# Designing a minibinder against an archaeal HTH-type transcriptional regulator

Target sequence: MKMESIESEFTKFCITSGKGYGLDSLSSKLFSIIYLESSEIALDQLAKITGYSLASVSNKMRLLESFGMVQRIKKPGSKKVFYYMEKDVIKLTKMHFEKIIQAEIEPAKQMMPELITKFKTKKLNKKDKTKLGIIKNYYKQMLGVEEIMIDMIQKLDKLK

Starting binder, 81 residues: NEDELERLERAIRRAFRRFQRNFSEASRLQDELSRAKRSGGKSSKKKVRPLSPLLSAVLRSARWSFTIFMILMYLYFQKRQ

Predicted structure:
């Protein structure tokens, strides 16, 4: 094996670094391959390159997608699943914030005010009053974090 | 000021380490869930069911830890200017 290829040396670095952070070898290897790809890559090709099963690679890619690190792309006329890793740090930041807003903040906005109102009018013992206060504070903090994320997205857009 | 930058740096390291632990745990739980599906078939679900809610909770924690890390990095570089 020629040790000089950029891909081979970057993969070794990613695996070594990932082990130091507690990542498994497959996750680190997938990151290195997709980060160096200039265009999207098919899920079955990722499995072929890594030598892991399609199921294992699919599970890890879904995990990475849930963090907004990779994008799943469906192409018209193809049954294949493709993945692309955005290299622009600003776009990656926006993708991650959108994921957290959609996955965590929007559902809380639909449920938490109704929950808080429901128990605010009830006669609560001291322990339950304390728990309600903790829930209210959590919701207030979540809305504050969302405001910060929206402001960050707006400021990052101006850097374009 | 230098004191604020040092506080941010420590908070960044804490948030990243929390993300690292949560992501590693999520990856481990994903592997366990996949193995349980292959070996257990359709009816052996006791171990698989507790793992699915736990994986969801760990993923939530990992996403928030990463979000906080990104916000702190942004604040750090704004202060450094």
């Amino acid at each position: 094996m020629k040790m000089e290829s950029i891909e081979s040396e970057f993969t070794k670095f990613c695996i070594t670094s990932g082990k130091g952070y507690g990542l498994d070898s497959l996750s680190s290897k997938l990151f290195s391959i997709i980060y160096l790809e200039s265009s999207e890559i098919a899920l079955d090709q990722l499995a072929k390159i890594t030598g892991y099963s399609l199921a294992s690679v699919s599970n890890k890619m879904r995990l990475l997608e849930s963090f907004g690190m990779v994008q799943r792309i469906k192409k018209p006329g193809s049954k294949k699943v493709f993945y692309y890793m955005e290299k622009d740090v600003i776009k990656l930041t926006k993708m991650h914030f959108e994921k957290i807003i959609q996955a965590e903040i929007e559902p809380a906005k639909q449920m938490m005010p109704e929950l808080i109102t429901k128990f605010k009018t009830k006669k609560l013992n001291k322990k339950d009053k304390t728990k309600l206060g903790i829930i209210k504070n959590y919701y207030k903090q979540m809305l504050g974090v969302e405001e910060i994320m929206i402001d960050m997205i707006q400021k990052l857009d101006k850097l374009k | 000021n230098e004191d604020e930058l040092e506080r941010l740096e420590r908070a960044i390291r804490r948030a990243f380490r929390r993300f690292q632990r949560n992501f590693s745990e999520a990856s481990r739980l994903q592997d366990e869930l996949s193995r349980a599906k292959r070996s257990g078939g359709k009816s052996s679900k006791k171990k698989v069911r507790p793992l699915s809610p736990l994986l969801s909770a760990v993923l939530r924690s990992a996403r928030w830890s990463f979000t906080i890390f990104m916000i702190l990095m942004y604040l750090y570089f704004q202060k450094r200017q």

The target is an archaeal helix-turn-helix regulator, possibly just one domain of it. Binder helix 1 lies along target Tyr21 to Leu23 and Asn59 to Phe67. Helix 2 runs from target Phe67 across His96 to Ile105 and on to Met152. All structures and outcomes here come from computation, with no affinity measured.

## Polar contacts and the helix surfaces

The opening round combines F16T, D31H and F66W. Phe16 rests on target Tyr21, Asp31 forms a salt bridge with target Lys60, and Phe66 touches target His96. Predicted affinity decreases sharply. No reliable pose emerges, and lost packing, lost charge pairing or tryptophan's bulk could each contribute.

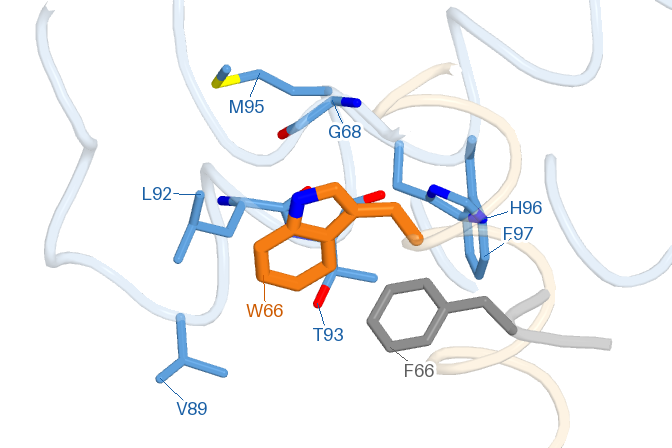
F66W laid onto the earlier pose near target Thr93, His96 and Phe97, with the old side chain gray, the new one orange and target residues blue. Here and below, any dashes link polar atoms that lie close in one sampled model; the text goes by what most predictions agree on, which may be fewer bonds.

S24Y and S34A replace serines that hydrogen-bond to the target's Gly22 backbone and Asn59, respectively. Predicted affinity holds steady. Tyr24 lies against Gly22 and Ala34 only grazes Asn59, suggesting that these bonds are dispensable or that the new packing compensates.

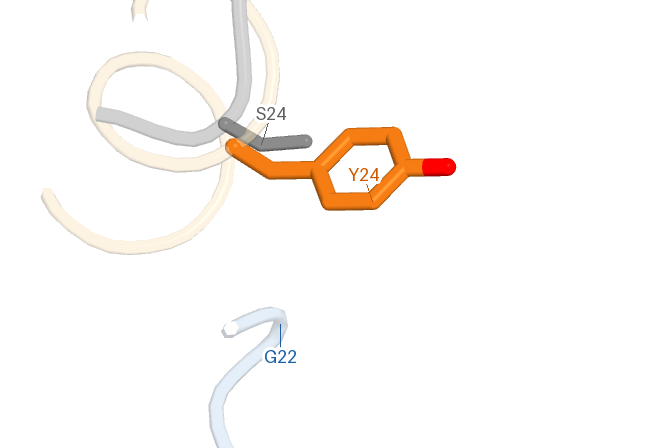
S24Y beside target Gly22.

E9R, R18A and L55K change residues with no lasting target contact. Binding is predicted to stay about the same. The replacements also stay clear, which probably explains the tolerance, although binder Gln30 gains a hydrogen bond to the target's Asn59 backbone.

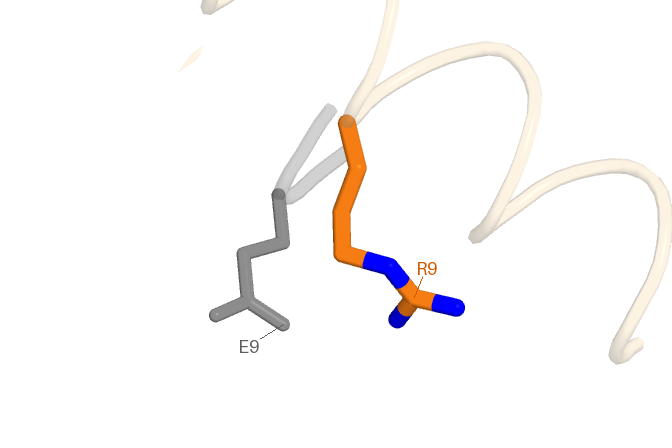
E9R, with no target residue near enough to draw.

## The faces toward target Phe97 and Phe67

Next come S27V and I71K. Ser27 hydrogen-bonds to target Asp24 and Lys60, while Ile71 sits against target Ile148 and Met152. The pair is predicted to diminish binding greatly. The pose becomes uncertain, plausibly because valine cannot make those bonds and lysine brings charge into a nonpolar patch.

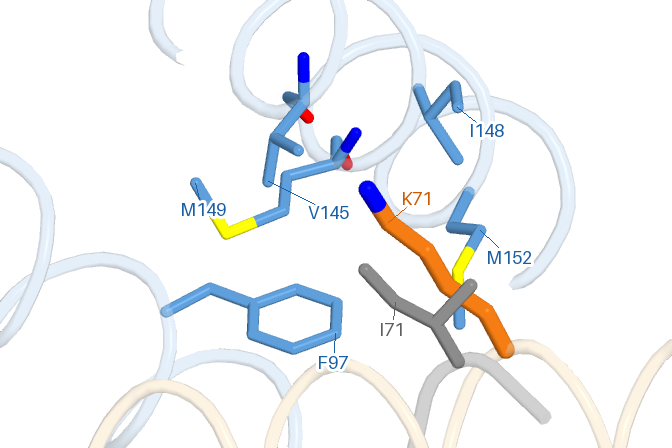
I71K laid onto the earlier pose near target Ile148, Met149 and Met152.

T67P and M70G alter neighbors on helix 2. Thr67 hydrogen-bonds to target His96 and touches Phe97 and Met149; Met70 covers target Thr93, His96 and Phe97. A large decrease in predicted affinity follows, without a dependable pose. Proline and glycine both tend to destabilize helices, so the fold may suffer along with the packing.

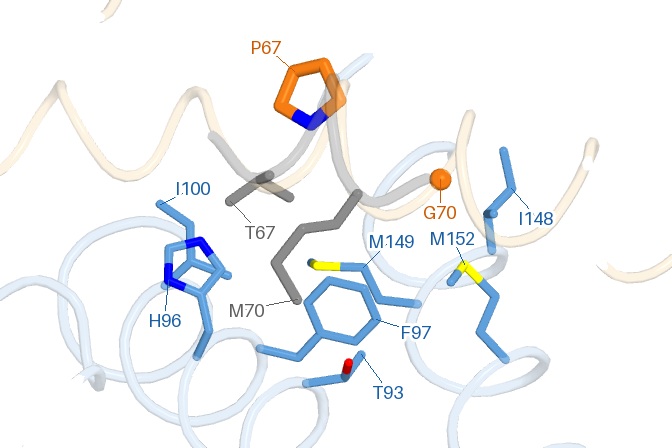
T67P and M70G laid onto the earlier pose near target Thr93, His96 and Phe97.

The following round makes F23H, R60Q and F66Y. Phe23 nestles among target Leu23, Leu63, Leu64 and Phe67, Arg60 pairs with target Glu104, and Phe66 meets target His96. Predicted affinity decreases, and the binder has no clear placement. Added polarity at the aromatic positions or the missing salt bridge could be responsible.

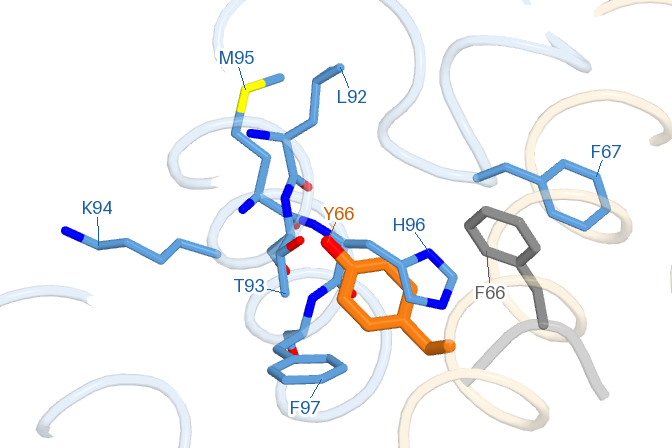
F66Y laid onto the earlier pose near target Phe67 and His96.

F23Y and F66L revisit the same phenylalanines, in the target's leucine-rich patch and against its His96. This too is predicted to diminish binding, leaving the pose unresolved. A hydroxyl may fit poorly among leucines, or Leu66 may miss the flat ring contact.

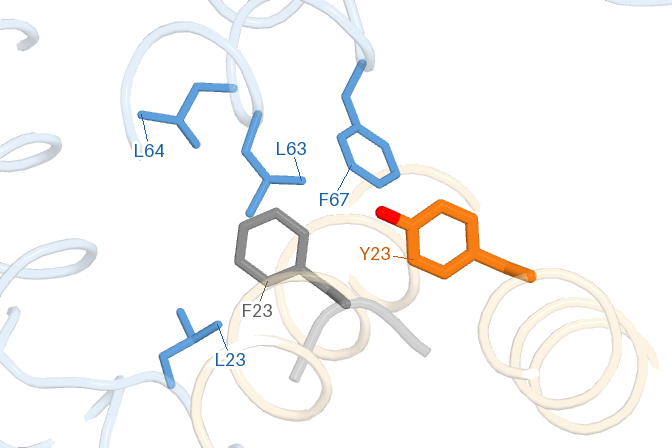
F23Y laid onto the earlier pose among target Leu23, Leu63, Leu64 and Phe67.

F16E, A62M and Q78G change residues that respectively touch target Tyr21, abut target Phe67 and brush target Lys155. Predicted affinity decreases. With no trustworthy pose the cause stays open, though methionine could crowd a spot where alanine fits.

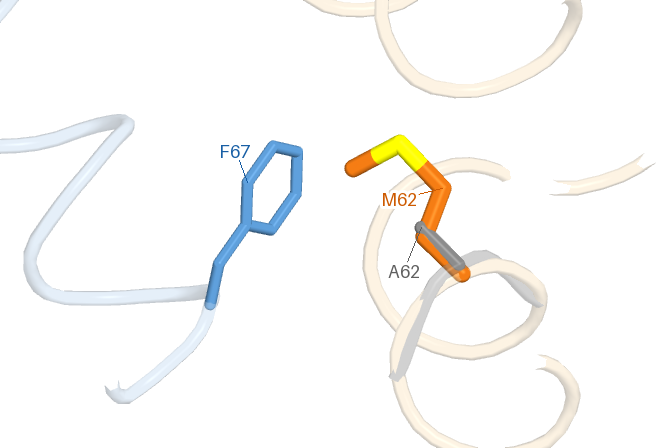
A62M beside target Phe67.

## Around target Asn59, Phe67 and Glu104

Q30E and R63H replace Gln30, which skims target Asn59, and Arg63, which leans on target Phe67 and pairs with Glu104. Little changes in predicted affinity. Glu30 packs against Asn59, while His63 keeps the Phe67 contact and hydrogen-bonds to target Ser66. Binder Phe66 also reaches target Met69. These contacts may offset the lost salt bridge.

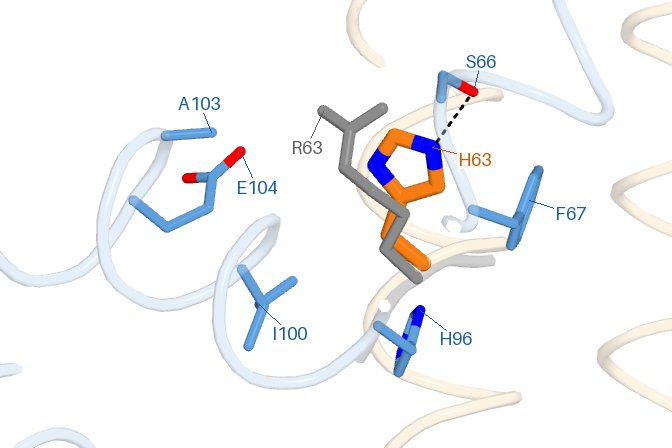
R63H near target Ser66, Phe67 and Glu104.

Q30K, R63F and Q78F change the same two positions, plus Gln78 at the fringe of target Lys155. Predicted affinity decreases steeply, and no convincing pose remains. Unlike arginine or histidine, Phe63 has no side-chain hydrogen-bonding group, but either accompanying mutation could also matter.

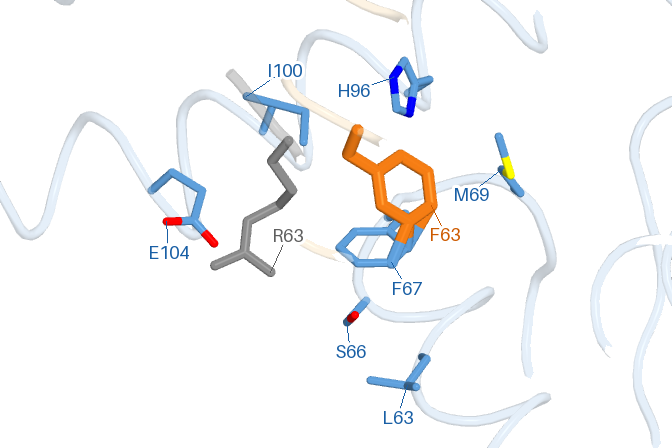
R63F near target Ser66, Phe67 and Glu104.

F16L and S34A alter the contact with target Tyr21 and the hydrogen bond to target Asn59. Predicted binding is essentially unchanged, so the starting sequence remains the best design so far. Leu16 still meets Tyr21 and Ala34 scarcely reaches Asn59, suggesting that neither the binder's ring nor its hydroxyl is essential.

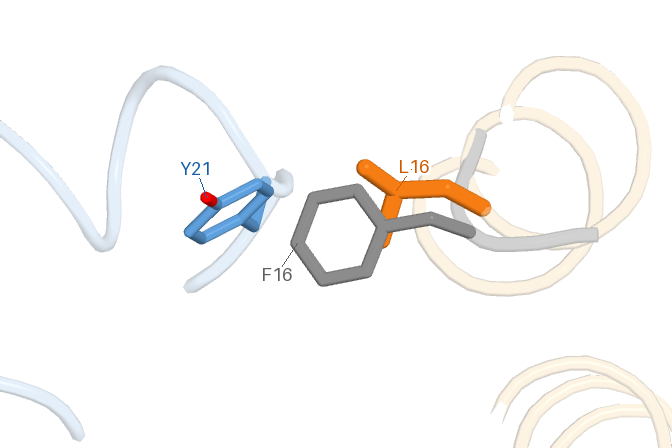
F16L against target Tyr21.

L59V and M70L swap nonpolar residues: Leu59 lies on target Phe67, and Met70 on target Thr93, His96 and Phe97. Predicted affinity increases, and both mutations are carried forward. Leu70 retains all three partners, whereas Val59 only skims the target. Binder Arg17 takes over from Phe16 at target Tyr21, and binder Ala26 and Tyr74 reach target Leu63 and Leu156, respectively. The helices may seat better, though neither mutation can be credited alone.

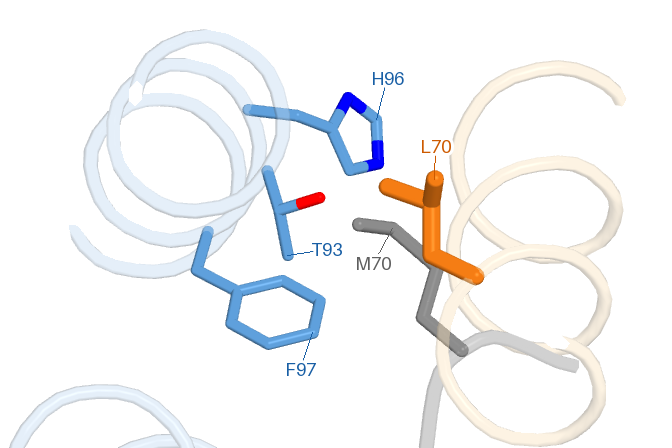
M70L against target Thr93, His96 and Phe97.

## The target's Tyr21 region and the adjoining helix faces

F19Q and Q20K replace Phe19, on target Phe67, and Gln20, now only loosely touching the target around Tyr21. Against the best design so far, predicted affinity decreases. The pose shifts: Lys20 meets target Gly20 and Tyr21, Gln19 merely grazes Tyr21, and binder Phe23 leaves target Leu63 and Leu64. Losing the Phe19 ring may loosen this nonpolar cluster.

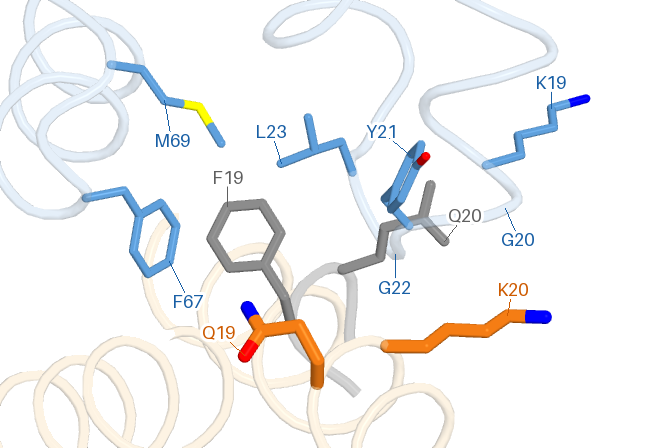
Q20K and F19Q near target Gly20, Tyr21 and Phe67.

Q20K returns alongside F16K and L55K. Phe16 currently touches target Ser17, Gln20 skirts target Tyr21, and Leu55 has no steady partner. The combination is predicted to boost binding and becomes the best design so far. Lys16, Lys20 and binder Phe19 all contact Tyr21, while Lys55 stays clear. Lysine's long hydrocarbon stem probably suits the ring. Since both rounds share Q20K, F19Q looks the likelier cause of the previous decrease.

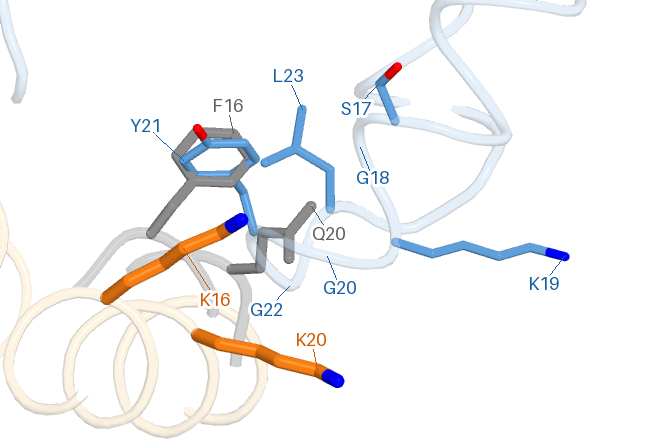
Q20K and F16K near target Ser17, Gly20 and Tyr21.

A62S and R63Q change two residues on target Phe67, with Arg63 also pairing with target Glu104. Predicted affinity decreases substantially. Both replacements still touch Phe67, and Gln63 hydrogen-bonds to the target's Ser66 backbone, but binder Trp64 loses target Met142 and Val145. Extra polarity at position 62 may hurt; the contacts do not fully explain so large a drop.

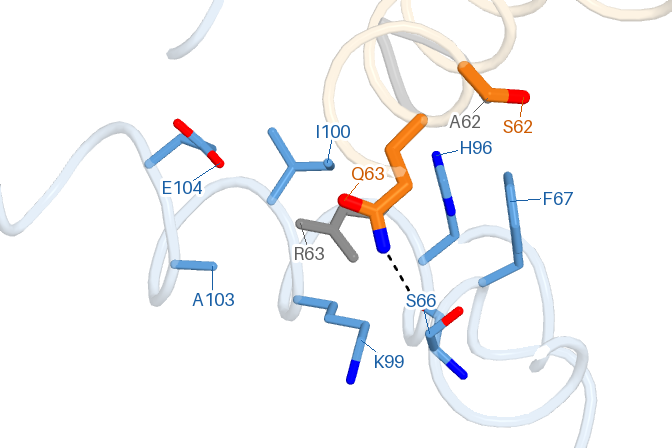
R63Q and A62S near target Ser66, Phe67 and Glu104.

D3A and S24I replace Asp3, which has no steady contact, and Ser24, originally bonded to the target's Gly22 backbone. Predicted affinity increases, and both are kept. Ile24 packs on Gly22, while Ala3 stays clear. Binder Ala26 reaches target Phe67, Gln30 hydrogen-bonds to target Asn59, and Asp31 is no longer close to the like-charged target Asp24. Binder Arg63 gives up its salt bridge. Helix 1 may fit better, though tyrosine's earlier neutral showing at position 24 suggests that touching Gly22 is insufficient by itself.

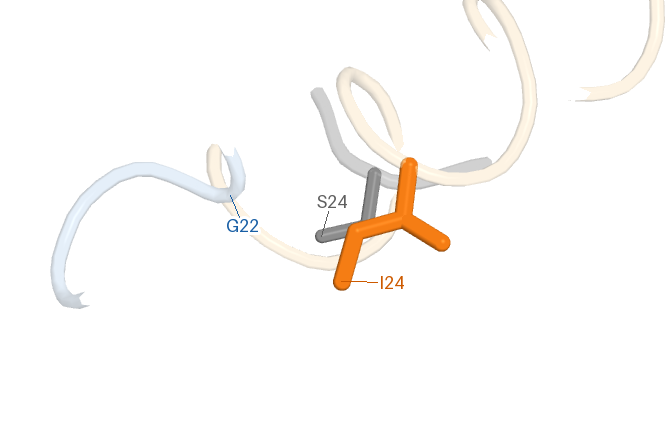
S24I against target Gly22.

V59I, R63F and F66Y all affect helix 2. Val59 touches target Ser66 and Phe67, Arg63 hydrogen-bonds to that phenylalanine's backbone, and both Arg63 and Phe66 contact target His96. The set is predicted to diminish binding severely, with no credible pose. Losing the hydrogen bond or crowding this surface could explain it.

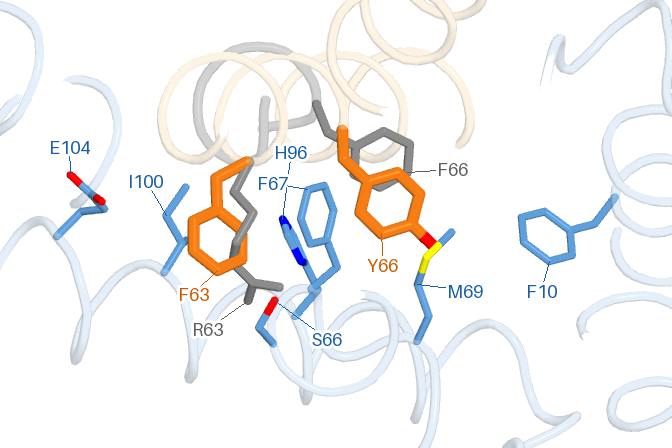
R63F and F66Y near target Phe67, His96 and Glu104.

## The resulting interface

The best design overall carries D3A, F16K, Q20K, S24I, L55K, L59V and M70L. Its modelled interface is confident, and its predicted affinity is far above the start's.

Final sequence: NEAELERLERAIRRAKRRFKRNFIEASRLQDELSRAKRSGGKSSKKKVRPLSPLKSAVVRSARWSFTIFLILMYLYFQKRQ

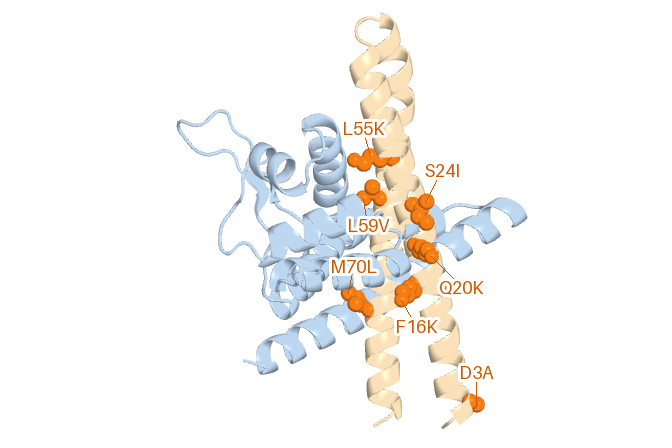
The final complex, with the target pale blue, the binder pale orange and changed side chains as orange spheres.

The predictions favor nonpolar cover for target Phe67, supplied by binder Phe19, Phe23, Ala26, Val59 and Ala62. Binder Trp64, Phe66, Thr67, Leu70, Ile71 and Tyr74 extend the packing across target His96, Phe97, Ile100 and the Ile148 to Met152 stretch. Lysines at binder positions 16 and 20 suit target Tyr21, and isoleucine at 24 suits target Gly22.

The favored design keeps salt bridges from binder Asp31 to target Lys60 and from binder Arg60 to target Glu104. Position 63 accommodates arginine or histidine, while variants with phenylalanine or glutamine there fare poorly.

Because mutations come in groups, the cautions are tentative. The predictions favor keeping the phenylalanines at binder positions 19, 23 and 66 and alanine at 62, and avoiding charge at 71 and helix breakers at 67 and 70.